The target was the bacterial ribonuclease VapC.

Target sequence: MRLPDVNLLLYAVDESSPRFEQAHPWVEGMFGGTETVAMAWTVALAFVRLTTKRTIMTDPYSVDEALDVVDGWLARPNVVVAHPTDRHAAVLRELLAPLGTGGNLTTDAHLAALAIEHGAELCSCDADFSRFAGLRWRDPLKAS

Starting binder: SDAELEGLTPEQLDAKVRRLFRILRKVIRRAQGDNIWARVVLRRAFRAAQRVYKFMLRLGVASEDVRREFRILRRAYRRVMAQ

Modelled complex:
């Protein structure tokens, strides 16, 4: 089971990005494959927010374009929505307490907690995820 | 927007459009199967290539090779979109 972060998805849909040619086929293979993909609504909402912003995208998506992409992902037979479990607050505390900080790590800790609760590997280009104990994390765009 | 293109030299425009053609060719090829992108990425890749190409035509800097390649890609794009 794989849980994608938003940055990976942004690279996969932005032909102006230097990372597009690596990310696009990888993300396509993930959604088009047989392994379960766990989608978080926080990731889907961030995707819509970021693809429609002129400060992020050279050619911003319309809301309809962004939602059509999200709809296409959620319609895949191997895609499930990763909802927080009853353990979410406890797992979140276990991830943040040893780091002694929240701030920008709070949204990353939320995704890490979702991945742990669902037994998923978090797929992200953000090396900050290596800081969370017990998280299976992979950067799909690095050679391995 | 054409504003970002107005600062580019003919050589920079040629490099930009050839990169967009390479990407569009790959996206067209992958879109012939099950398309997880709801064809959004395909339409946008075509629009991006077309925008730069049309800008180069207005400046008179689109080579015969570039013009030929766009016609090939446009036909392939239209064929996929008609499915």
């Amino acid at each position: 089971m794989r849980l994608p972060d938003v940055n990976l998805l942004l690279y996969a849909v932005d032909e102006s990005s230097p990372r597009f040619e690596q990310a696009h086929p990888w993300v396509e293979g993930m959604f088009g494959g047989t392994e379960t993909v766990a989608m978080a609504w926080t990731v889907a909402l961030a995707f819509v927010r970021l693809t429609t912003k002129r400060t992020i995208m050279t050619d911003p998506y319309s809301v309809d374009e962004a939602l059509d992409v999200v709809d296409g992902w959620l319609a895949r037979p191997n895609v499930v929505v990763a909802h927080p479990t009853d353990r979410h607050a406890a797992v979140l505390r276990e991830l943040l307490a040893p780091l002694g900080t929240g701030g920008n790590l709070t949204t990353d800790a939320h995704l890490a907690a979702l991945a742990i609760e669902h037994g998923a590997e978090l797929c992200s280009c953000d090396a900050d995820f290596s800081r969370f104990a017990g998280l299976r994390w992979r950067d799909p765009l690095k050679a391995s | 927007s054409d504003a970002e293109l107005e600062g580019l030299t003919p050589e920079q425009l040629d490099a930009k459009v050839r990169r967009l053609f390479r990407i569009l060719r790959k996206v067209i090829r992958r879109a012939q199967g099950d398309n997880i992108w709801a064809r959004v990425v395909l339409r946008r890749a075509f629009r991006a290539a077309q925008r730069v190409y049309k800008f180069m035509l207005r400046l008179g800097v689109a080579s015969e090779d570039v013009r030929r390649e766009f016609r090939i890609l446009r036909r392939a794009y239209r064929r996929v979109m008609a499915q």

All structures and effects on binding described here were predicted, not measured, and may be mistaken.

With Lys26→Leu and Arg39→Lys, the first design outperformed the starting binder in silico and became the reference, the basis for further mutations. On binder helix 2, position 26 traded a salt bridge with target Glu21 for packing against it, and binder Arg22 also settled against that glutamate. Position 39 on helix 3 had no lasting contact either way, so packing was the likelier, though unproven, explanation.

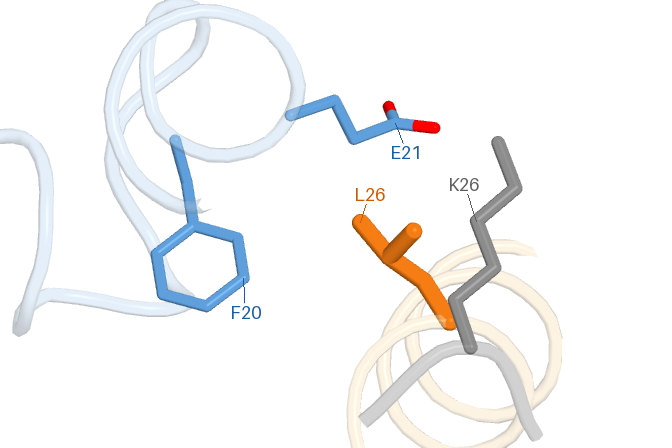
Lys26→Leu beside target Phe20 and Glu21, with the old side chain gray, the new one orange and target residues blue. In every panel, a dashed line is a polar contact in that particular model; the text counts only contacts that most of the models share.

Asn35→Asp with Arg44→Tyr underperformed the reference by a wide margin, and the binder could not be placed reliably. Arg44 on helix 3 had formed salt bridges with target Asp59 and Glu65 and hydrogen bonds to the backbone of Asp59 and Pro60, whereas loop residue Asn35 had only grazed target Glu28. Removing a positive charge from that acidic patch probably mattered more.

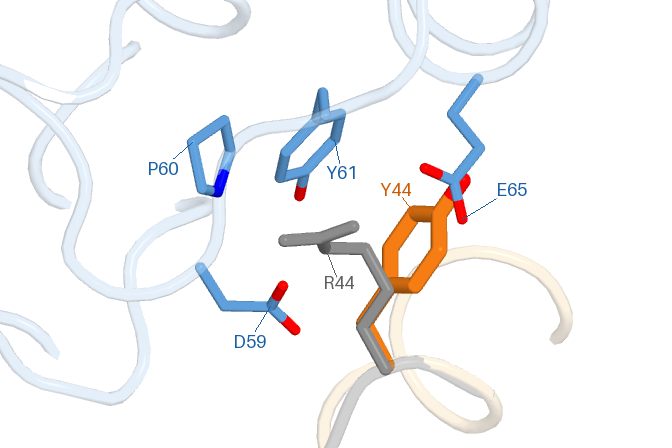
Arg44→Tyr, overlaid on the reference pose, with target Asp59, Pro60, Tyr61 and Glu65.

The design carrying Trp37→Gln and Val40→Lys also underperformed heavily. Trp37 had lain among target Ala12, Val13, His24, Val27, Glu28 and Trp73, and Val40 against target Tyr61, Glu65 and Val69. Neither polar replacement held a contact and the binder sat differently, suggesting that helix 3 needed its hydrophobic face.

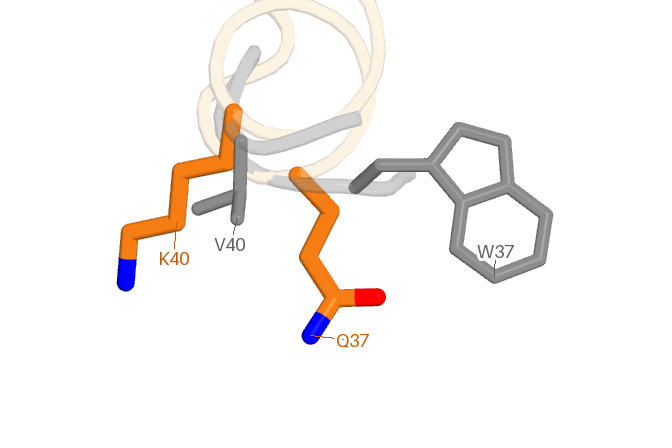
Trp37→Gln and Val40→Lys, with the earlier binder overlaid on the new pose.

Leu26→His and Arg29→Pro together outperformed the reference in silico and were carried forward. Neither new residue engaged the target steadily. Binder Arg19 gained a salt bridge to target Glu21, and binder Ile23 and Trp37 added packing, but salt bridges to target Glu28 and Arg76 disappeared. These mixed changes did not clearly explain the gain, particularly as proline usually strains a helix.

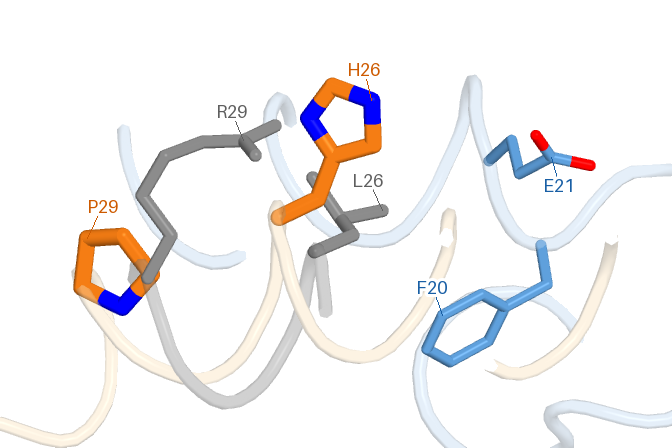
Leu26→His and Arg29→Pro, with target Phe20 and Glu21.

Combining Arg22→Tyr with Val41→Ser gave a design that greatly underperformed. Tyr22 rested against target Glu21 but could not replace the salt bridge. Val41 had packed against target Val13, Phe20 and His24, a patch that the smaller, polar serine hardly reached. Either loss could have been responsible.

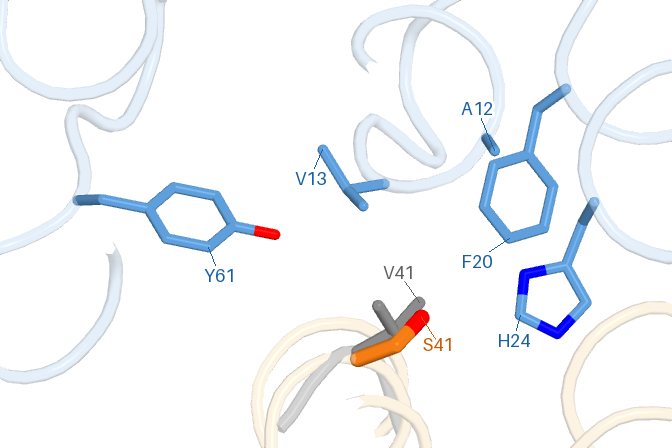
Val41→Ser, with target Ala12, Val13, Phe20, His24 and Tyr61.

Gln50→Arg and Glu64→Arg left computed performance about level and were not kept. These positions, on helices 3 and 4, made no stable contact before or after, which may be why extra positive charge there brought nothing.

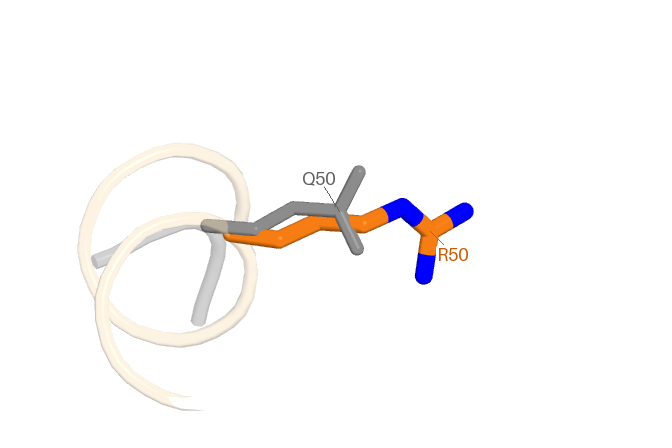
Gln50→Arg on the binder.

A design with Leu20→Lys and His26→Leu outperformed the reference in silico and replaced it. Where histidine had found no steady partner, Leu26 packed against target Phe20, Glu21 and Pro25, and binder Asn35 gained a hydrogen bond to target Glu28. Binder position 20 still only brushed target Glu15. The leucine's packing plausibly helped, although the earlier gain alongside the opposite swap suggested that context or the accompanying mutations mattered.

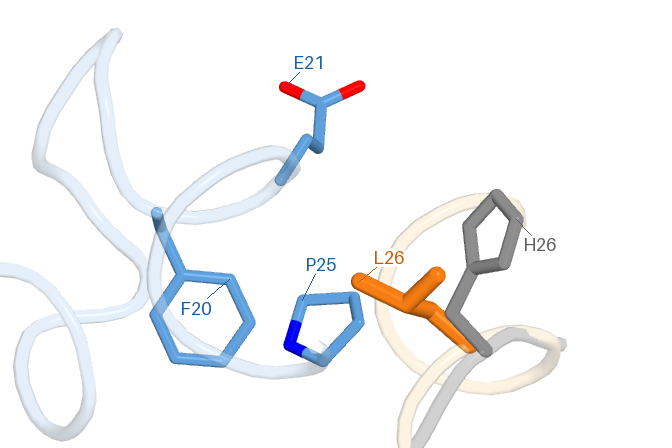
His26→Leu beside target Phe20, Glu21 and Pro25.

Arg22→Tyr paired with Arg44→Ile underperformed severely, yielding no dependable binding arrangement. The arginines had supplied salt bridges to target Glu21 and to target Asp59 and Glu65, respectively. Uncharged replacements presumably loosened both interface helices at once.

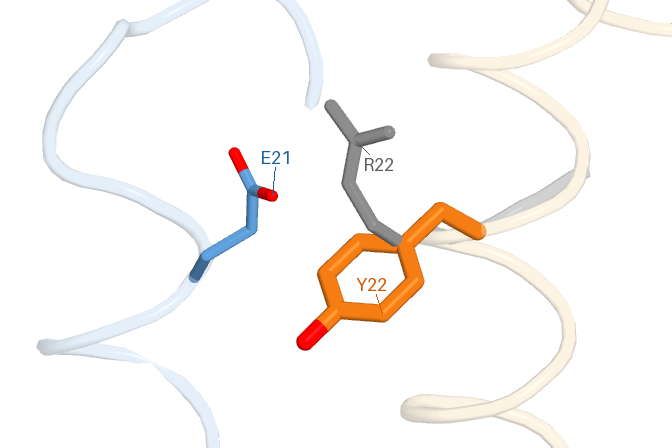
Arg22→Tyr, overlaid on the reference pose, with target Glu21.

With Arg22→Leu and Val41→Thr, the binder underperformed. Leu22 lost the link to target Glu21, and binder Arg19 lost its hydrogen bond to the backbone of target Glu15. Threonine, shaped much like valine, retained the same packing partners. That pointed toward position 22, though a hydroxyl in a largely nonpolar patch may also have carried a cost.

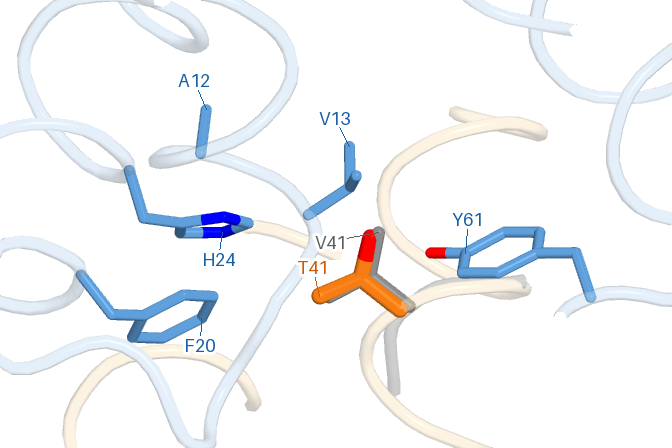
Val41→Thr, with target Ala12, Val13, Phe20, His24 and Tyr61.

Ile23→His and Arg44→Leu underperformed by a large margin in silico. Leu44 lay against target Tyr61 and Glu65 without arginine's polar bonds, while His23 kept target Phe20 and exchanged Glu21 for Glu15. The binder shifted, and its Arg19 lost its hydrogen bonds and salt bridge. New salt bridges from binder Lys16 and Lys20 to target Asp59 evidently did not compensate.

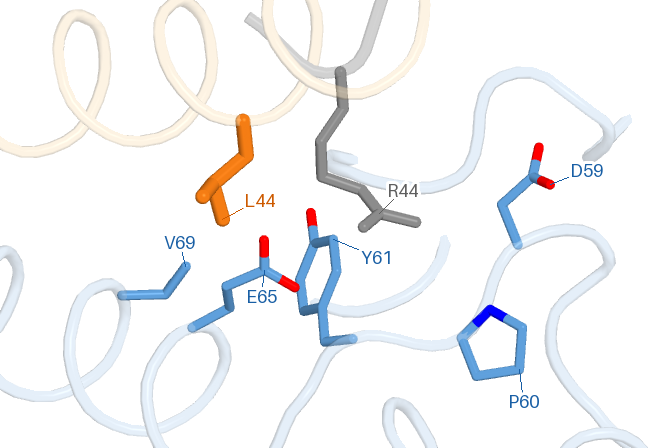
Arg44→Leu, with target Asp59, Pro60, Tyr61, Glu65 and Val69.

The design containing Val27→Ala and Arg43→Lys roughly matched the reference, which stayed in place. Binder Val27 had packed against target Phe20 and His24, whereas alanine only skimmed His24. Binder Leu26 switched from Phe20 to His24, perhaps making up some of the difference. Position 43 had no steady partner in either form.

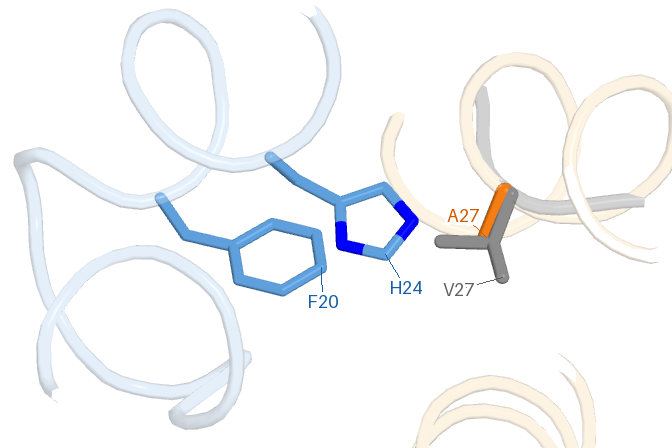
Binder Val27→Ala beside target Phe20 and His24.

Leu26→Phe with Arg44→Lys underperformed in silico. Phe26 added target His24 to its neighbors, and Lys44 preserved the salt bridges to target Asp59 and Glu65, so the mutated sites offered little explanation. The cost may have been indirect: binder Arg19 lost its bonds to target Ser17 and Glu21, although it gained a salt bridge to Glu15.

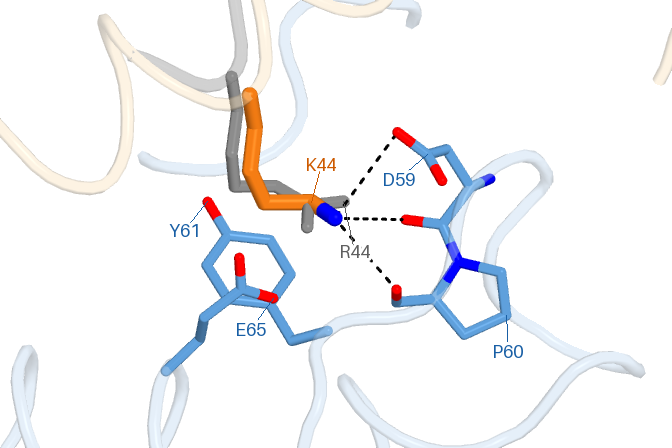
Arg44→Lys, with target Asp59, Pro60, Tyr61 and Glu65.

After Trp37→His and Val41→His, the design underperformed badly. His37 hydrogen-bonded to target Glu28 but no longer reached target Val13, His24, Val27 or Phe31. His41 bonded to target Tyr61 while giving up Phe20 and His24. The new hydrogen bonds appeared to be a poor exchange for broad nonpolar packing.

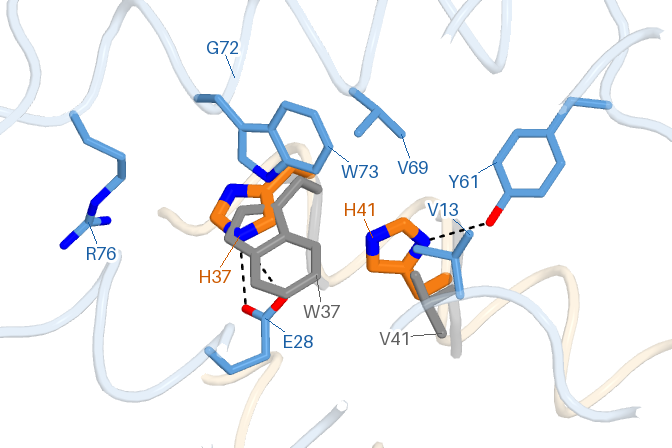
Trp37→His and Val41→His, with target Val13, Glu28, Tyr61, Val69, Gly72, Trp73 and Arg76.

Val27→Ala, this time with Ile36→Glu, performed about as well as the reference and was not adopted. Alanine again made only glancing contact with target His24. Ile36 had scarcely reached target Asp68 and glutamate found no partner, so both binder positions seemed tolerant.

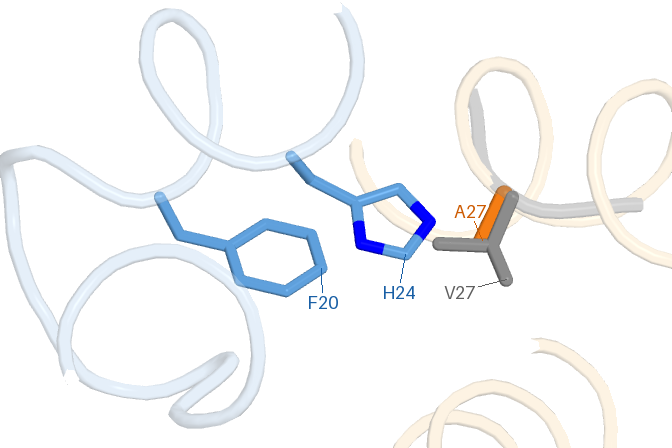
Binder Val27→Ala, with target Phe20 and His24.

The pairing of Arg19→Leu and Arg30→Phe underperformed the reference. Leucine could not reproduce Arg19's hydrogen bonds to the backbone of target Glu15 and Ser17, or its salt bridge with Glu21. Phe30 kept the packing against target Pro25 and Glu28 and added His24, leaving position 19 the more probable cause.

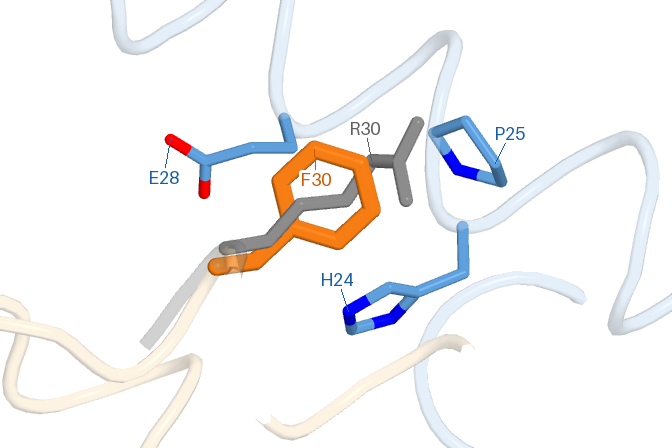
Arg30→Phe beside target His24, Pro25 and Glu28.

Arg22→Asn and Trp37→Asn produced a design that underperformed sharply. Asn22 did not hold target Glu21, and Asn37 retained only Val69 and Gly72 from the wide target surface that tryptophan had covered. This fitted a need for a large aromatic side chain at 37, though the lost salt bridge may have contributed.

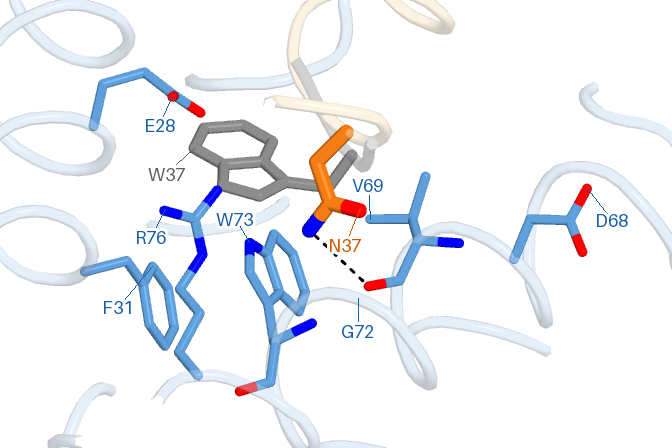
Trp37→Asn, with target Glu28, Phe31, Asp68, Val69, Gly72, Trp73 and Arg76.

Glu4→Asp with Leu26→Met was on a par with the reference in silico and was not retained. Methionine met the same target residues as leucine (Phe20, Glu21 and Pro25), consistent with their similar size and hydrophobicity. On helix 1, position 4 lost only a marginal contact with target Thr58.

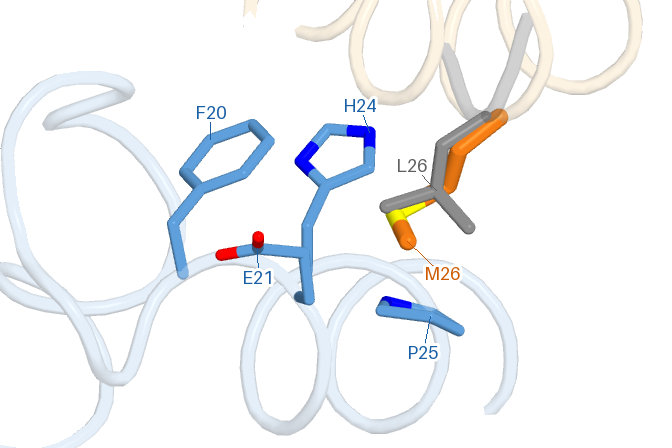
Leu26→Met beside target Phe20, Glu21, His24 and Pro25.

The best design overall came from the Leu20→Lys and His26→Leu step. It far outperformed the starting binder in silico, had a confidently predicted interface, and differed from the start by Leu20→Lys, Lys26→Leu, Arg29→Pro and Arg39→Lys.

Final binder: SDAELEGLTPEQLDAKVRRKFRILRLVIPRAQGDNIWAKVVLRRAFRAAQRVYKFMLRLGVASEDVRREFRILRRAYRRVMAQ

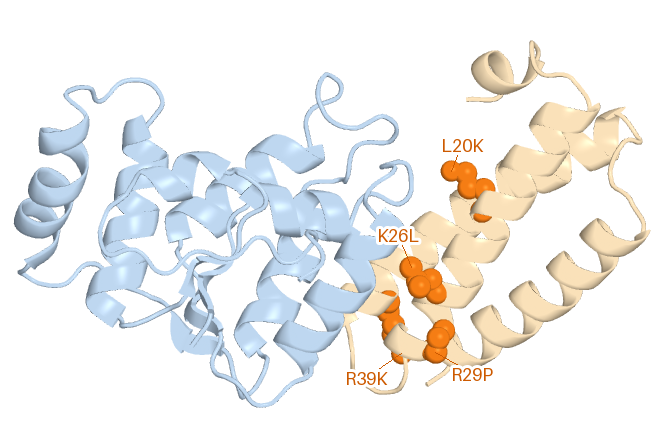
The final complex, with the target pale blue, the binder pale orange and side chains that differ from the start as orange spheres.

The predictions favored a hydrophobic center flanked by arginines, although mutations always came in pairs and individual roles remained inferences. On helix 3, they favored a large aromatic Trp37 spanning the target surface from Val13 and His24 to Trp73, with compact nonpolar Val40 and Val41 beside it. On helix 2, Ile23 and a leucine or methionine at 26 covered target Phe20 and Glu21. Binder Arg19 and Arg22 paired with target Glu21, and binder Arg44 with target Asp59 and Glu65, while Arg19 and Arg44 also bonded to the target backbone.

Binder positions 4, 27, 36, 43, 50 and 64 tolerated the substitutions tried. The changes to avoid for predicted binding were polar replacements at 37, 40 and 41 and uncharged ones at 19, 22 and 44, and even lysine was not shown to be a safe substitute for Arg44.